The surface covered by this nanobody is a helical face of MntR, a metal-responsive transcriptional regulator from Pseudomonadota. It offers a patch of leucine and isoleucine side chains alongside polar and charged ones. All structures and binding effects described here are predicted by computation, and none was measured experimentally.

Target sequence: MTKNEEVLSSNLACFKKKTNNLQGFIQVRAAHRRELIDDYIELIADLIQERGEARQVDLALRLGVTQPTVAKMLKKLIASSLIKHKRYCGVSLTKQGRQLAYENHIRHKIVKTFLIDLGINKKIAQRDAEGIEHHVSNETLLAFIQFSKRFNK

Starting nanobody: EVQLVESGGGVVQPGGSLRLSCAASGFDLEFFALYWYRQAAGIERELIASIKNEDDIKYVDSVKGRFTISRDNSENTMYLQMNSLRAEDTGLYYCAAQLAVFSSRYGPTPKYWGQGTLVTVSS

A model of the two together, with the target as the first chain:
Amino acid sequence: MTKNEEVLSSNLACFKKKTNNLQGFIQVRAAHRRELIDDYIELIADLIQERGEARQVDLALRLGVTQPTVAKMLKKLIASSLIKHKRYCGVSLTKQGRQLAYENHIRHKIVKTFLIDLGINKKIAQRDAEGIEHHVSNETLLAFIQFSKRFNK
Amino acid sequence: EVQLVESGGGVVQPGGSLRLSCAASGFDLEFFALYWYRQAAGIERELIASIKNEDDIKYVDSVKGRFTISRDNSENTMYLQMNSLRAEDTGLYYCAAQLAVFSSRYGPTPKYWGQGTLVTVSS
């Protein structure tokens, strides 16, 4: 094998590895974007329940980000028909937004229940469920449900 | 093993009422969107009612105001209350379930199905 053929072969293996890493980054970035959207929707729902309103300033405080950052995300959520404007820089959930919040609650409960059934402390299960729930398929969630049903029989 | 079992079908006169039940085993209904379908002879199965949560209950126009879908998660059972029954309501009634997820406008085809229960409306 010539020196050039060895370098080419090594570069080809590296290219395959880079391609696999790119697909991994794409999946992680997509999951991260879904998680961020879900965080906003859940917080909006929580603020409305707690105070009767969700305002941009309260979102920024709770999320630890600037108001311009919040404003940018709110524009995306309005464009996706998940929220709508209210007076005084407030927002409310559309029907579609409330259904997303409900689906997120269900997803969270499935994962948390599974973790508790594995023997994980309730506080830790709550935190870990928040980190896991956006990264699992519907097939995996179904498996968690079936496991928890069998376990608690 | 995941199973859905319908009950409560039968023969009833026009204007009468029936209550169908769909009992689930092998999974908690709480985590699912639930559906009632019906199939008249020689016709394709049609969705007539669905429930995801209290904010997302839907009916086809022909049953609105007459049928009520509901769920009791503690009994792991879904119901269809059918009032003011008509001859055209005759058919085989199926319950169905699909994991509750962010859905498109029409939602995915349900994964789990019961065997069906026959409703006959005749004088």

Numbering is sequential along each chain and follows no antibody scheme. At the start, binder Phe31 and Phe32 in CDR1 cover target Ile106, Ile110, Leu142 and Ile145. CDR2 lies against target Gln99 and Tyr102, and CDR3 reaches target Glu103, Asn138 and Leu142. Each variant is made from, and compared with, the working design, meaning the best so far.

## Variant 1: Gly26 and Asp28

CDR1 receives alanine in place of Gly26, which grazes target Gln146 and Lys149, and asparagine in place of Asp28, which forms a salt bridge with that lysine. The variant ranks worse and is set aside. Ala26 remains peripheral, neutral Asn28 loses the bridge, and salt bridges from CDR2 also disappear. Lost charge pairing is a plausible cause, although the two replacements cannot be separated.

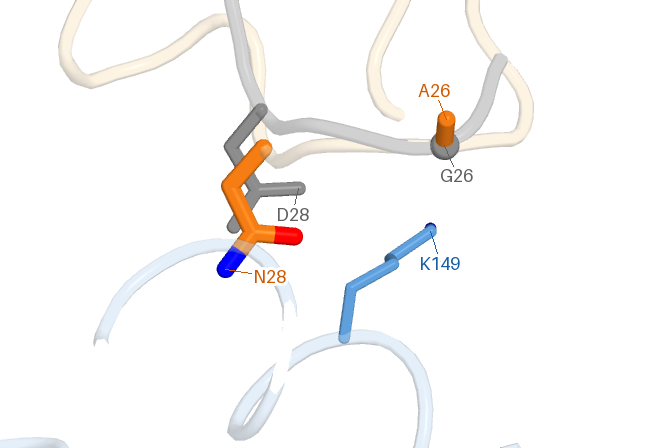
Binder positions 26 and 28 change to alanine and asparagine near target Lys149, with old side chains gray, new ones orange and target residues blue. In every panel, a dashed line is a polar contact in that particular model; the text counts only contacts that most of the models share.

## Variant 2: Glu30 and Asp55

This variant has aspartate in place of Glu30 in CDR1 and asparagine in place of Asp55 in CDR2. The original residues pair with target Lys109 and Arg98, respectively. The result is a large predicted loss, with no reliably modelled complex. Shortening one acid and neutralizing the other may disrupt both salt bridges.

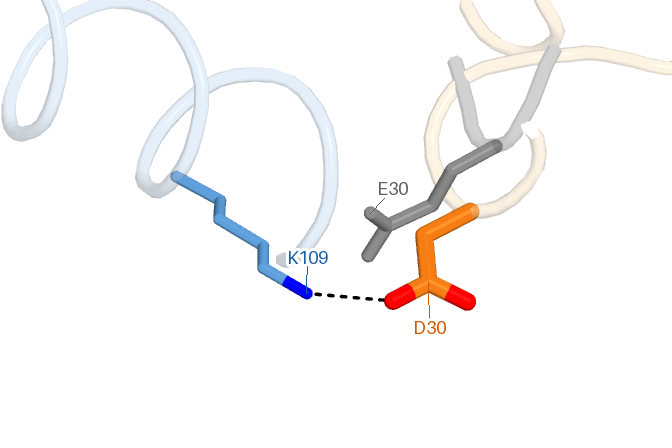
Aspartate in place of binder Glu30, beside target Lys109.

## Variant 3: Asp56

Glutamine goes in place of Asp56, a CDR2 residue resting against target Gln99. This is predicted to diminish binding sharply, and the nanobody's position becomes uncertain. The longer side chain may fit poorly, or the negative charge may matter near target Lys95.

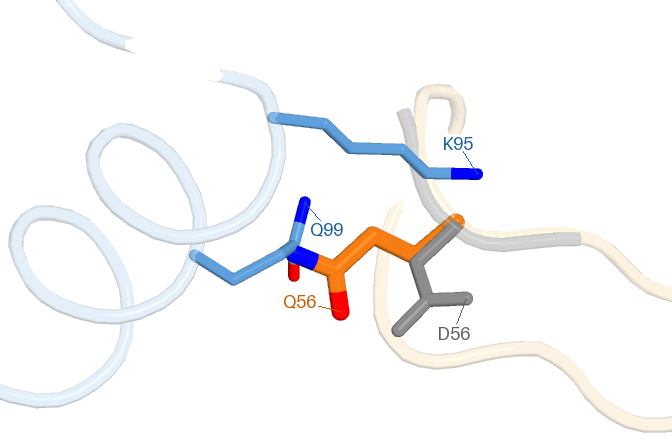
Glutamine in place of binder Asp56, overlaid on the earlier design's pose with target Lys95 and Gln99.

## Variant 4: Asp28

Isoleucine stands in place of Asp28, the CDR1 partner of target Lys149. The variant ranks far worse and yields no dependable binding geometry. Like the asparagine tried earlier, isoleucine cannot offset the lysine's charge, suggesting that an acid is useful here.

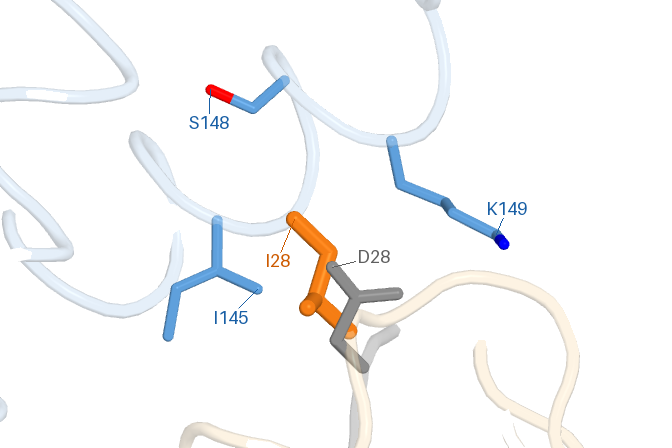
Isoleucine in place of binder Asp28, with target Ile145, Ser148 and Lys149.

## Variant 5: Phe31

The replacement is leucine in place of Phe31, whose ring extends from CDR1 to target Ile106, Lys109, Ile110 and Ile145. A large predicted loss follows, and the new contacts cannot be established. Leucine is also hydrophobic, so this patch probably depends on the ring's size and flat shape.

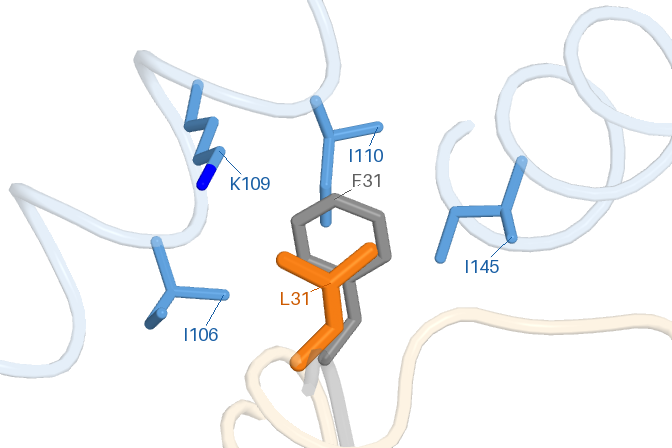
Leucine in place of binder Phe31, among target Ile106, Lys109, Ile110 and Ile145.

## Variant 6: Asn53

CDR2 takes tyrosine in place of Asn53, which hydrogen-bonds to target Gln99 and lies against target Tyr102. The change is predicted to diminish binding greatly, leaving no well-defined complex. A bulky ring may be unable to fit where the small amide makes its bond.

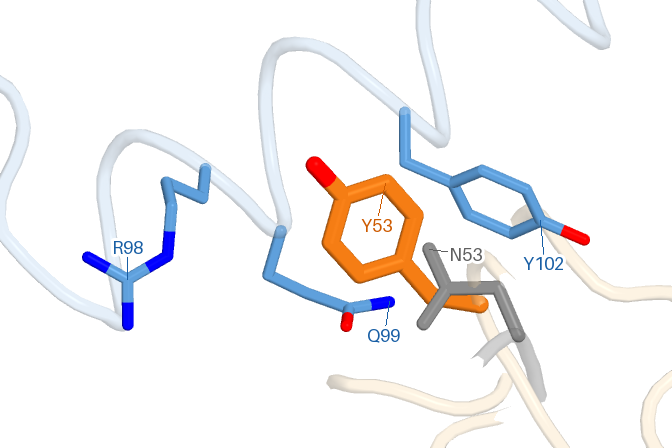
Tyrosine in place of binder Asn53, near target Arg98, Gln99 and Tyr102.

## Variant 7: Gly26 and Val101

Asparagine in place of Gly26 accompanies serine in place of Val101 in CDR3. The glycine skims target Gln146 and Lys149, and the valine lightly touches target Glu103 and Asn138. This pair ranks far worse, without a trustworthy placement. Such faint original contacts do not explain the result, and neither replacement can be singled out.

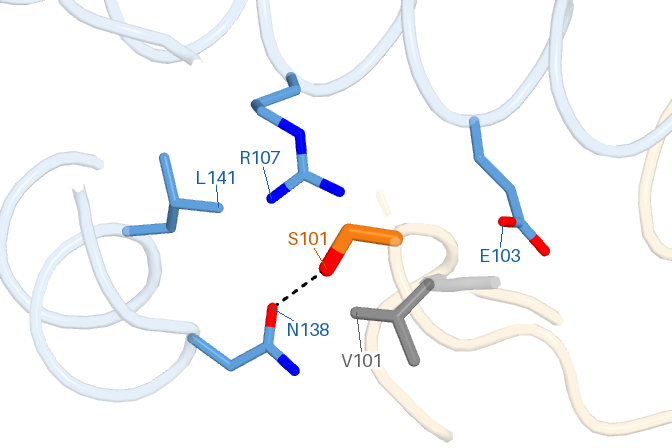
Serine in place of binder Val101, with target Glu103, Arg107, Asn138 and Leu141.

## Variant 8: Gly26

Here the binder has threonine in place of Gly26, at the interface rim by target Gln146 and Lys149. The variant ranks better and becomes the working design. Thr26 makes the same marginal contacts, so they offer no explanation. Threonine might restrain the start of CDR1 more than flexible glycine does.

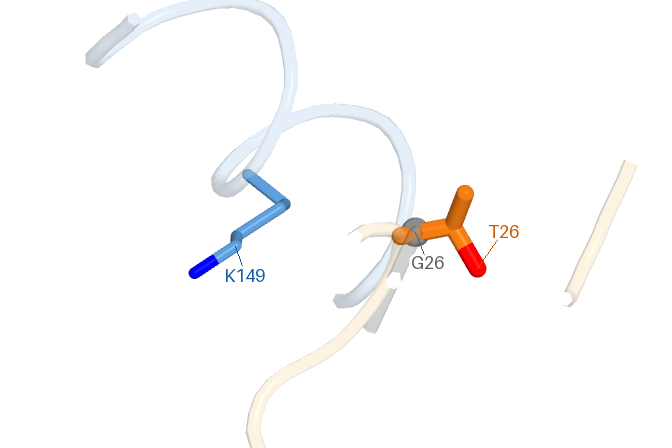
Threonine in place of binder Gly26, near target Lys149.

## Variant 9: Ser103 and Ser104

CDR3 receives valine in place of Ser103 and threonine in place of Ser104. Neither serine contacts the target consistently in the working design. Together the replacements are predicted to boost binding, and both are kept.

Both new residues form backbone hydrogen bonds with target Glu103, while Thr104 also bonds to it through its side chain and meets target Gln96. Binder Lys52 now engages target Gln99 and binder Val101 reaches target Leu141, although binder Asp55 loses its salt bridge. The beta-branched side chains may steady the loop against the helix.

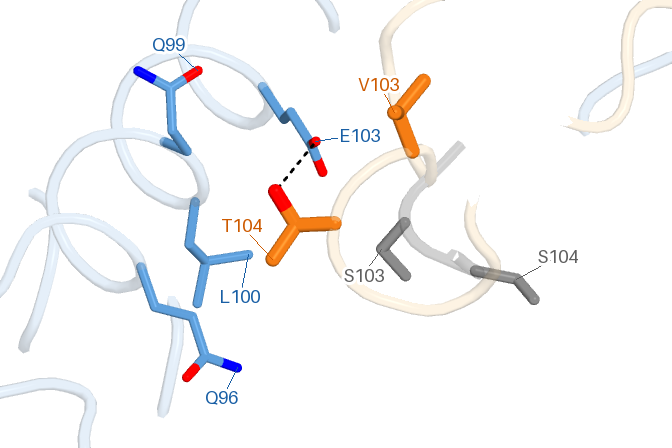
Valine and threonine in place of binder Ser103 and Ser104, with the old binder overlaid on the new pose by target Gln96, Gln99, Leu100 and Glu103.

## Variant 10: Thr26 and Thr104

Two starting residues return: glycine in place of Thr26, which brushes target Gln146 and Lys149, and serine in place of Thr104, which contacts target Gln96 and Glu103. Predicted binding is essentially unchanged, and the working design keeps both threonines. Ser104 preserves the bonds to target Glu103, but the Gln96 contact and the backbone bond from binder Val103 lapse. The contacts do not explain why this costs so little.

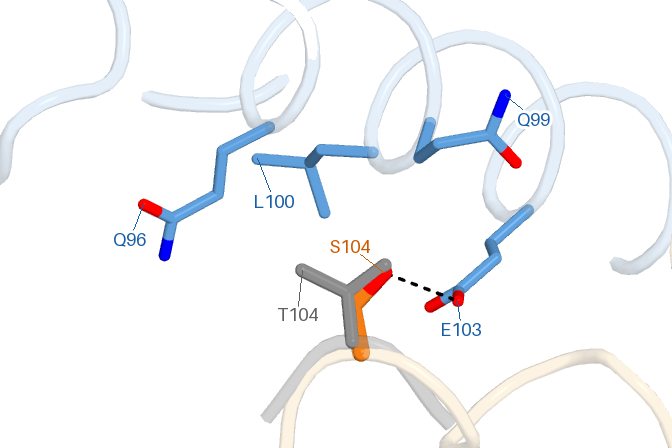
Serine in place of binder Thr104, with target Gln96, Gln99, Leu100 and Glu103.

## Variant 11: Phe27 and Asp56

This variant combines arginine in place of Phe27, a CDR1 residue just reaching target Ile145 and Lys149, with tyrosine in place of Asp56, which abuts target Gln99. The outcome is a predicted loss. Tyr56 retains that contact, Arg27 finds no consistent partner, and binder Asp28 trades its salt bridge for contact with target Ile145. Phe27 may help shape CDR1, though the tyrosine could also contribute.

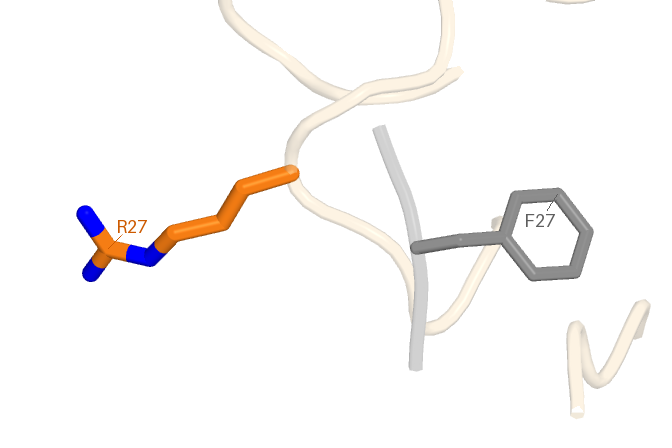
Arginine in place of binder Phe27, with the old binder overlaid on the new pose and no target residue near enough to draw.

## Variant 12: Val103 and Tyr112

In CDR3, alanine goes in place of Val103, which has a backbone bond to target Glu103, and glutamate in place of Tyr112, which covers target Leu142. The variant ranks worse. Neither new residue holds a target contact, and binder Lys52 and Val101 lose contacts too. A charge probably suits the leucine poorly, and alanine may loosen the loop.

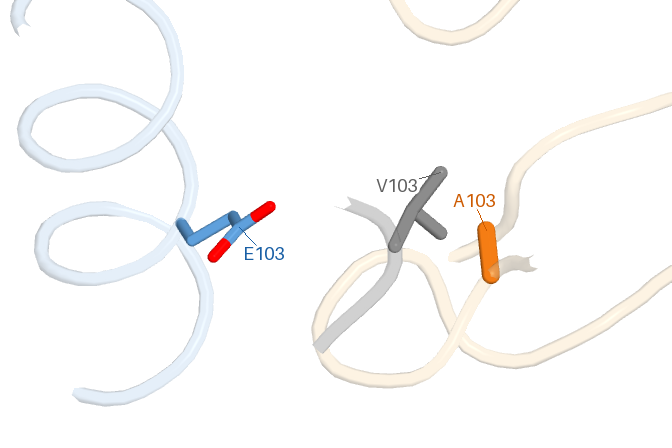
Alanine in place of binder Val103, beside target Glu103.

## Variant 13: Thr104

Serine in place of Thr104 is now tried alone, removing a methyl group from the residue that meets target Gln96 and Glu103. It is predicted to diminish binding. Ser104 still bonds to the glutamate but misses Gln96, and binder Lys52, Leu99 and Val103 shed contacts. The methyl may help seat the loop, but the neutral result of variant 10 suggests that its value depends on context.

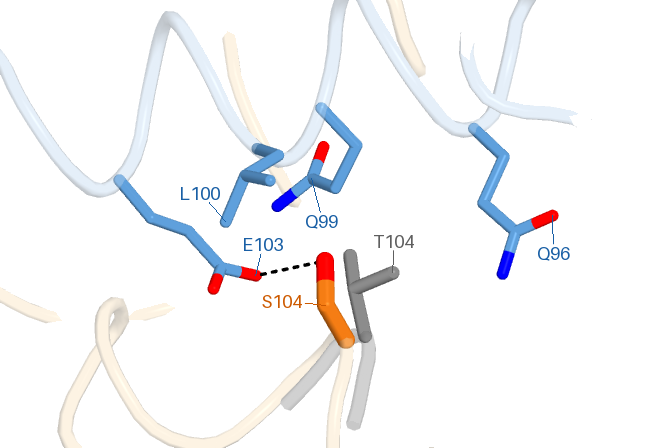
Serine in place of binder Thr104, facing target Gln96, Gln99, Leu100 and Glu103.

## Variant 14: Asp56

The updated working design receives glutamine in place of Asp56, which still leans on target Gln99. The predicted loss is again large, with no convincing bound arrangement. Because tyrosine keeps the contact in variant 11, with a milder loss, neither added size nor lost charge fully explains glutamine's effect.

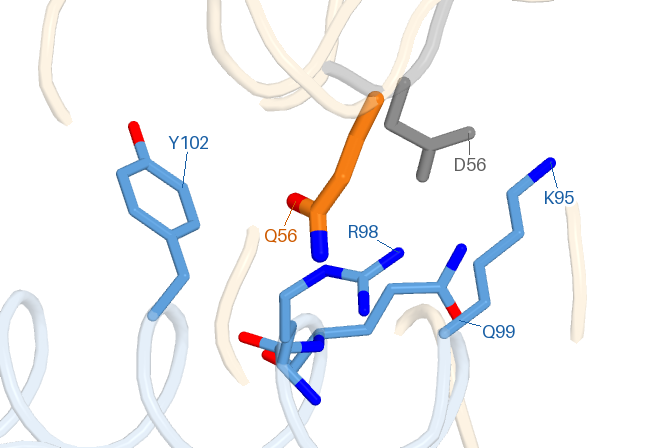
Glutamine in place of binder Asp56, with target Lys95, Arg98, Gln99 and Tyr102.

## Variant 15: Phe102

CDR3 takes aspartate in place of Phe102, whose ring rests on target Asn138. This brings a predicted gain and is carried forward. Asp102 forms a salt bridge with target Arg107 and a hydrogen bond with target Asn138. A carboxylate probably suits this polar spot because it satisfies donors that the ring cannot.

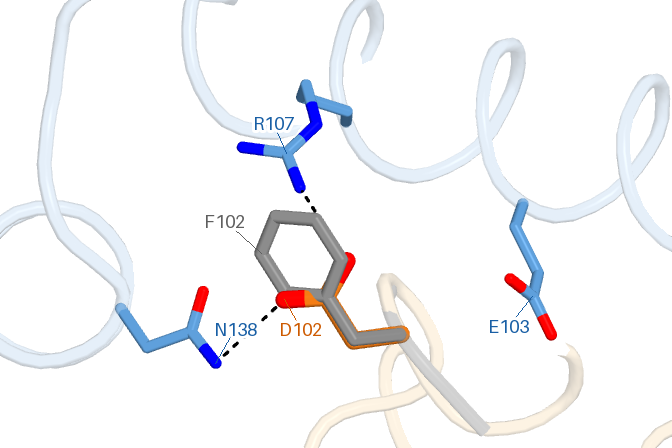
Aspartate in place of binder Phe102, among target Glu103, Arg107 and Asn138.

## Variant 16: Leu99 and Val101

Isoleucine in place of Leu99 is paired with tyrosine in place of Val101. Both original CDR3 residues touch target Leu141, with the leucine also meeting target Asn138 and the valine target Arg107. The variant ranks far worse and cannot be placed reliably. Altered branching, the large ring or both may crowd this area.

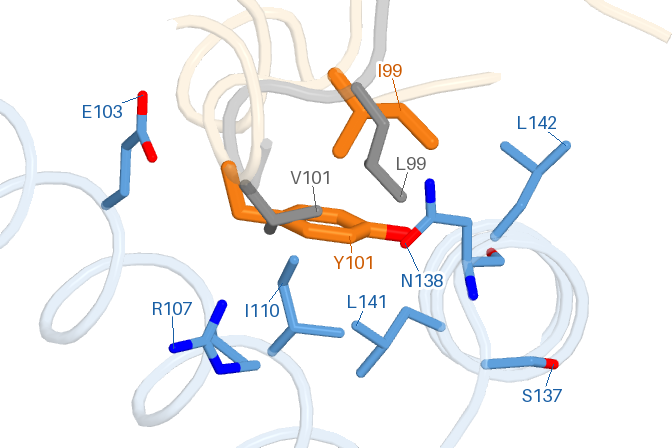
Isoleucine and tyrosine in place of binder Leu99 and Val101, near target Arg107, Asn138, Leu141 and Leu142.

## Variant 17: Val101

The binder carries arginine in place of Val101, which nestles against target Arg107 and Leu141. This is predicted to diminish binding severely, and no clear binding mode emerges. A long cation probably fits badly beside another arginine. With serine and tyrosine also appearing in poorly ranked pairs, the site seems to prefer a compact nonpolar residue.

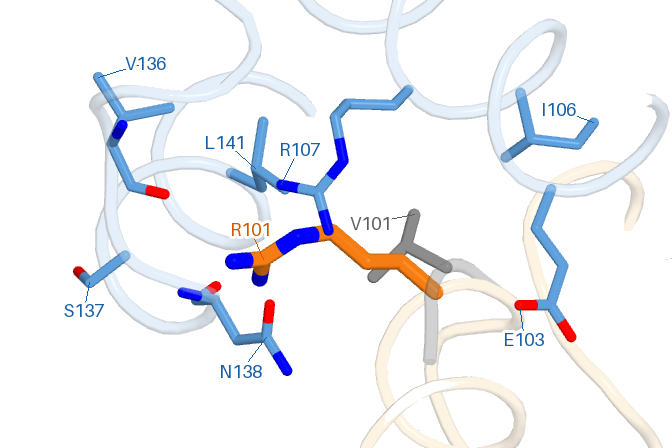
Arginine in place of binder Val101, overlaid on the earlier design's pose near target Glu103, Arg107, Asn138 and Leu141.

## The resulting design

Variant 15 is the best overall and ranks far better than the starting nanobody. It carries threonine in place of Gly26, aspartate in place of Phe102, valine in place of Ser103 and threonine in place of Ser104. Its interface is modelled confidently, although binder Arg105 lies near the like-charged target Arg34.

Final sequence: EVQLVESGGGVVQPGGSLRLSCAASTFDLEFFALYWYRQAAGIERELIASIKNEDDIKYVDSVKGRFTISRDNSENTMYLQMNSLRAEDTGLYYCAAQLAVDVTRYGPTPKYWGQGTLVTVSS

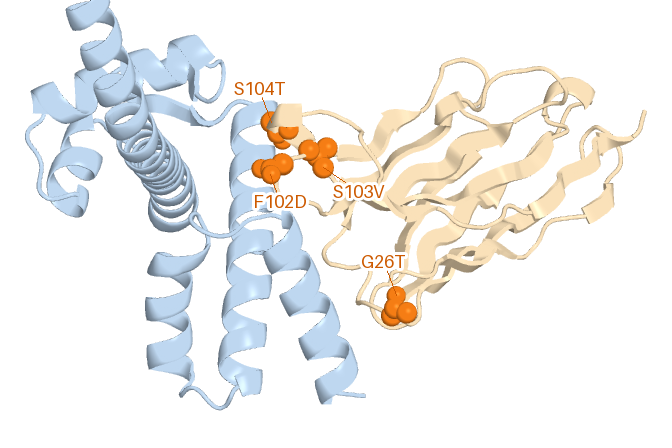
The whole final complex, with the target pale blue, the binder pale orange and side chains that differ from the start as orange spheres.

## What this surface favors

The predictions favor closely fitted nonpolar side chains over the target's leucines and isoleucines: aromatic rings at binder positions 31, 32 and 112, leucine at 99 and compact valine at 101. Single replacements support Phe31 and Val101 most directly, whereas Phe32 is supported by its contacts alone.

Around this patch, they favor acids at binder positions 28, 30 and 102, facing target Lys149, Lys109 and Arg107, respectively. Target Glu103 is served by binder Lys52 and by hydrogen bonds from the beta-branched pair at 103 and 104. The binder's short polar Asn53 and Asp56 suit target Gln99, and threonine at 26 can help without adding contacts.

The predictions argue against shrinking binder Phe31, removing the charge at 28, or placing tyrosine at 53, glutamine at 56 or arginine at 101. Hydrophobic bulk is not favored everywhere: opposite target Arg107 and Asn138, a small acid ranks better than an aromatic ring.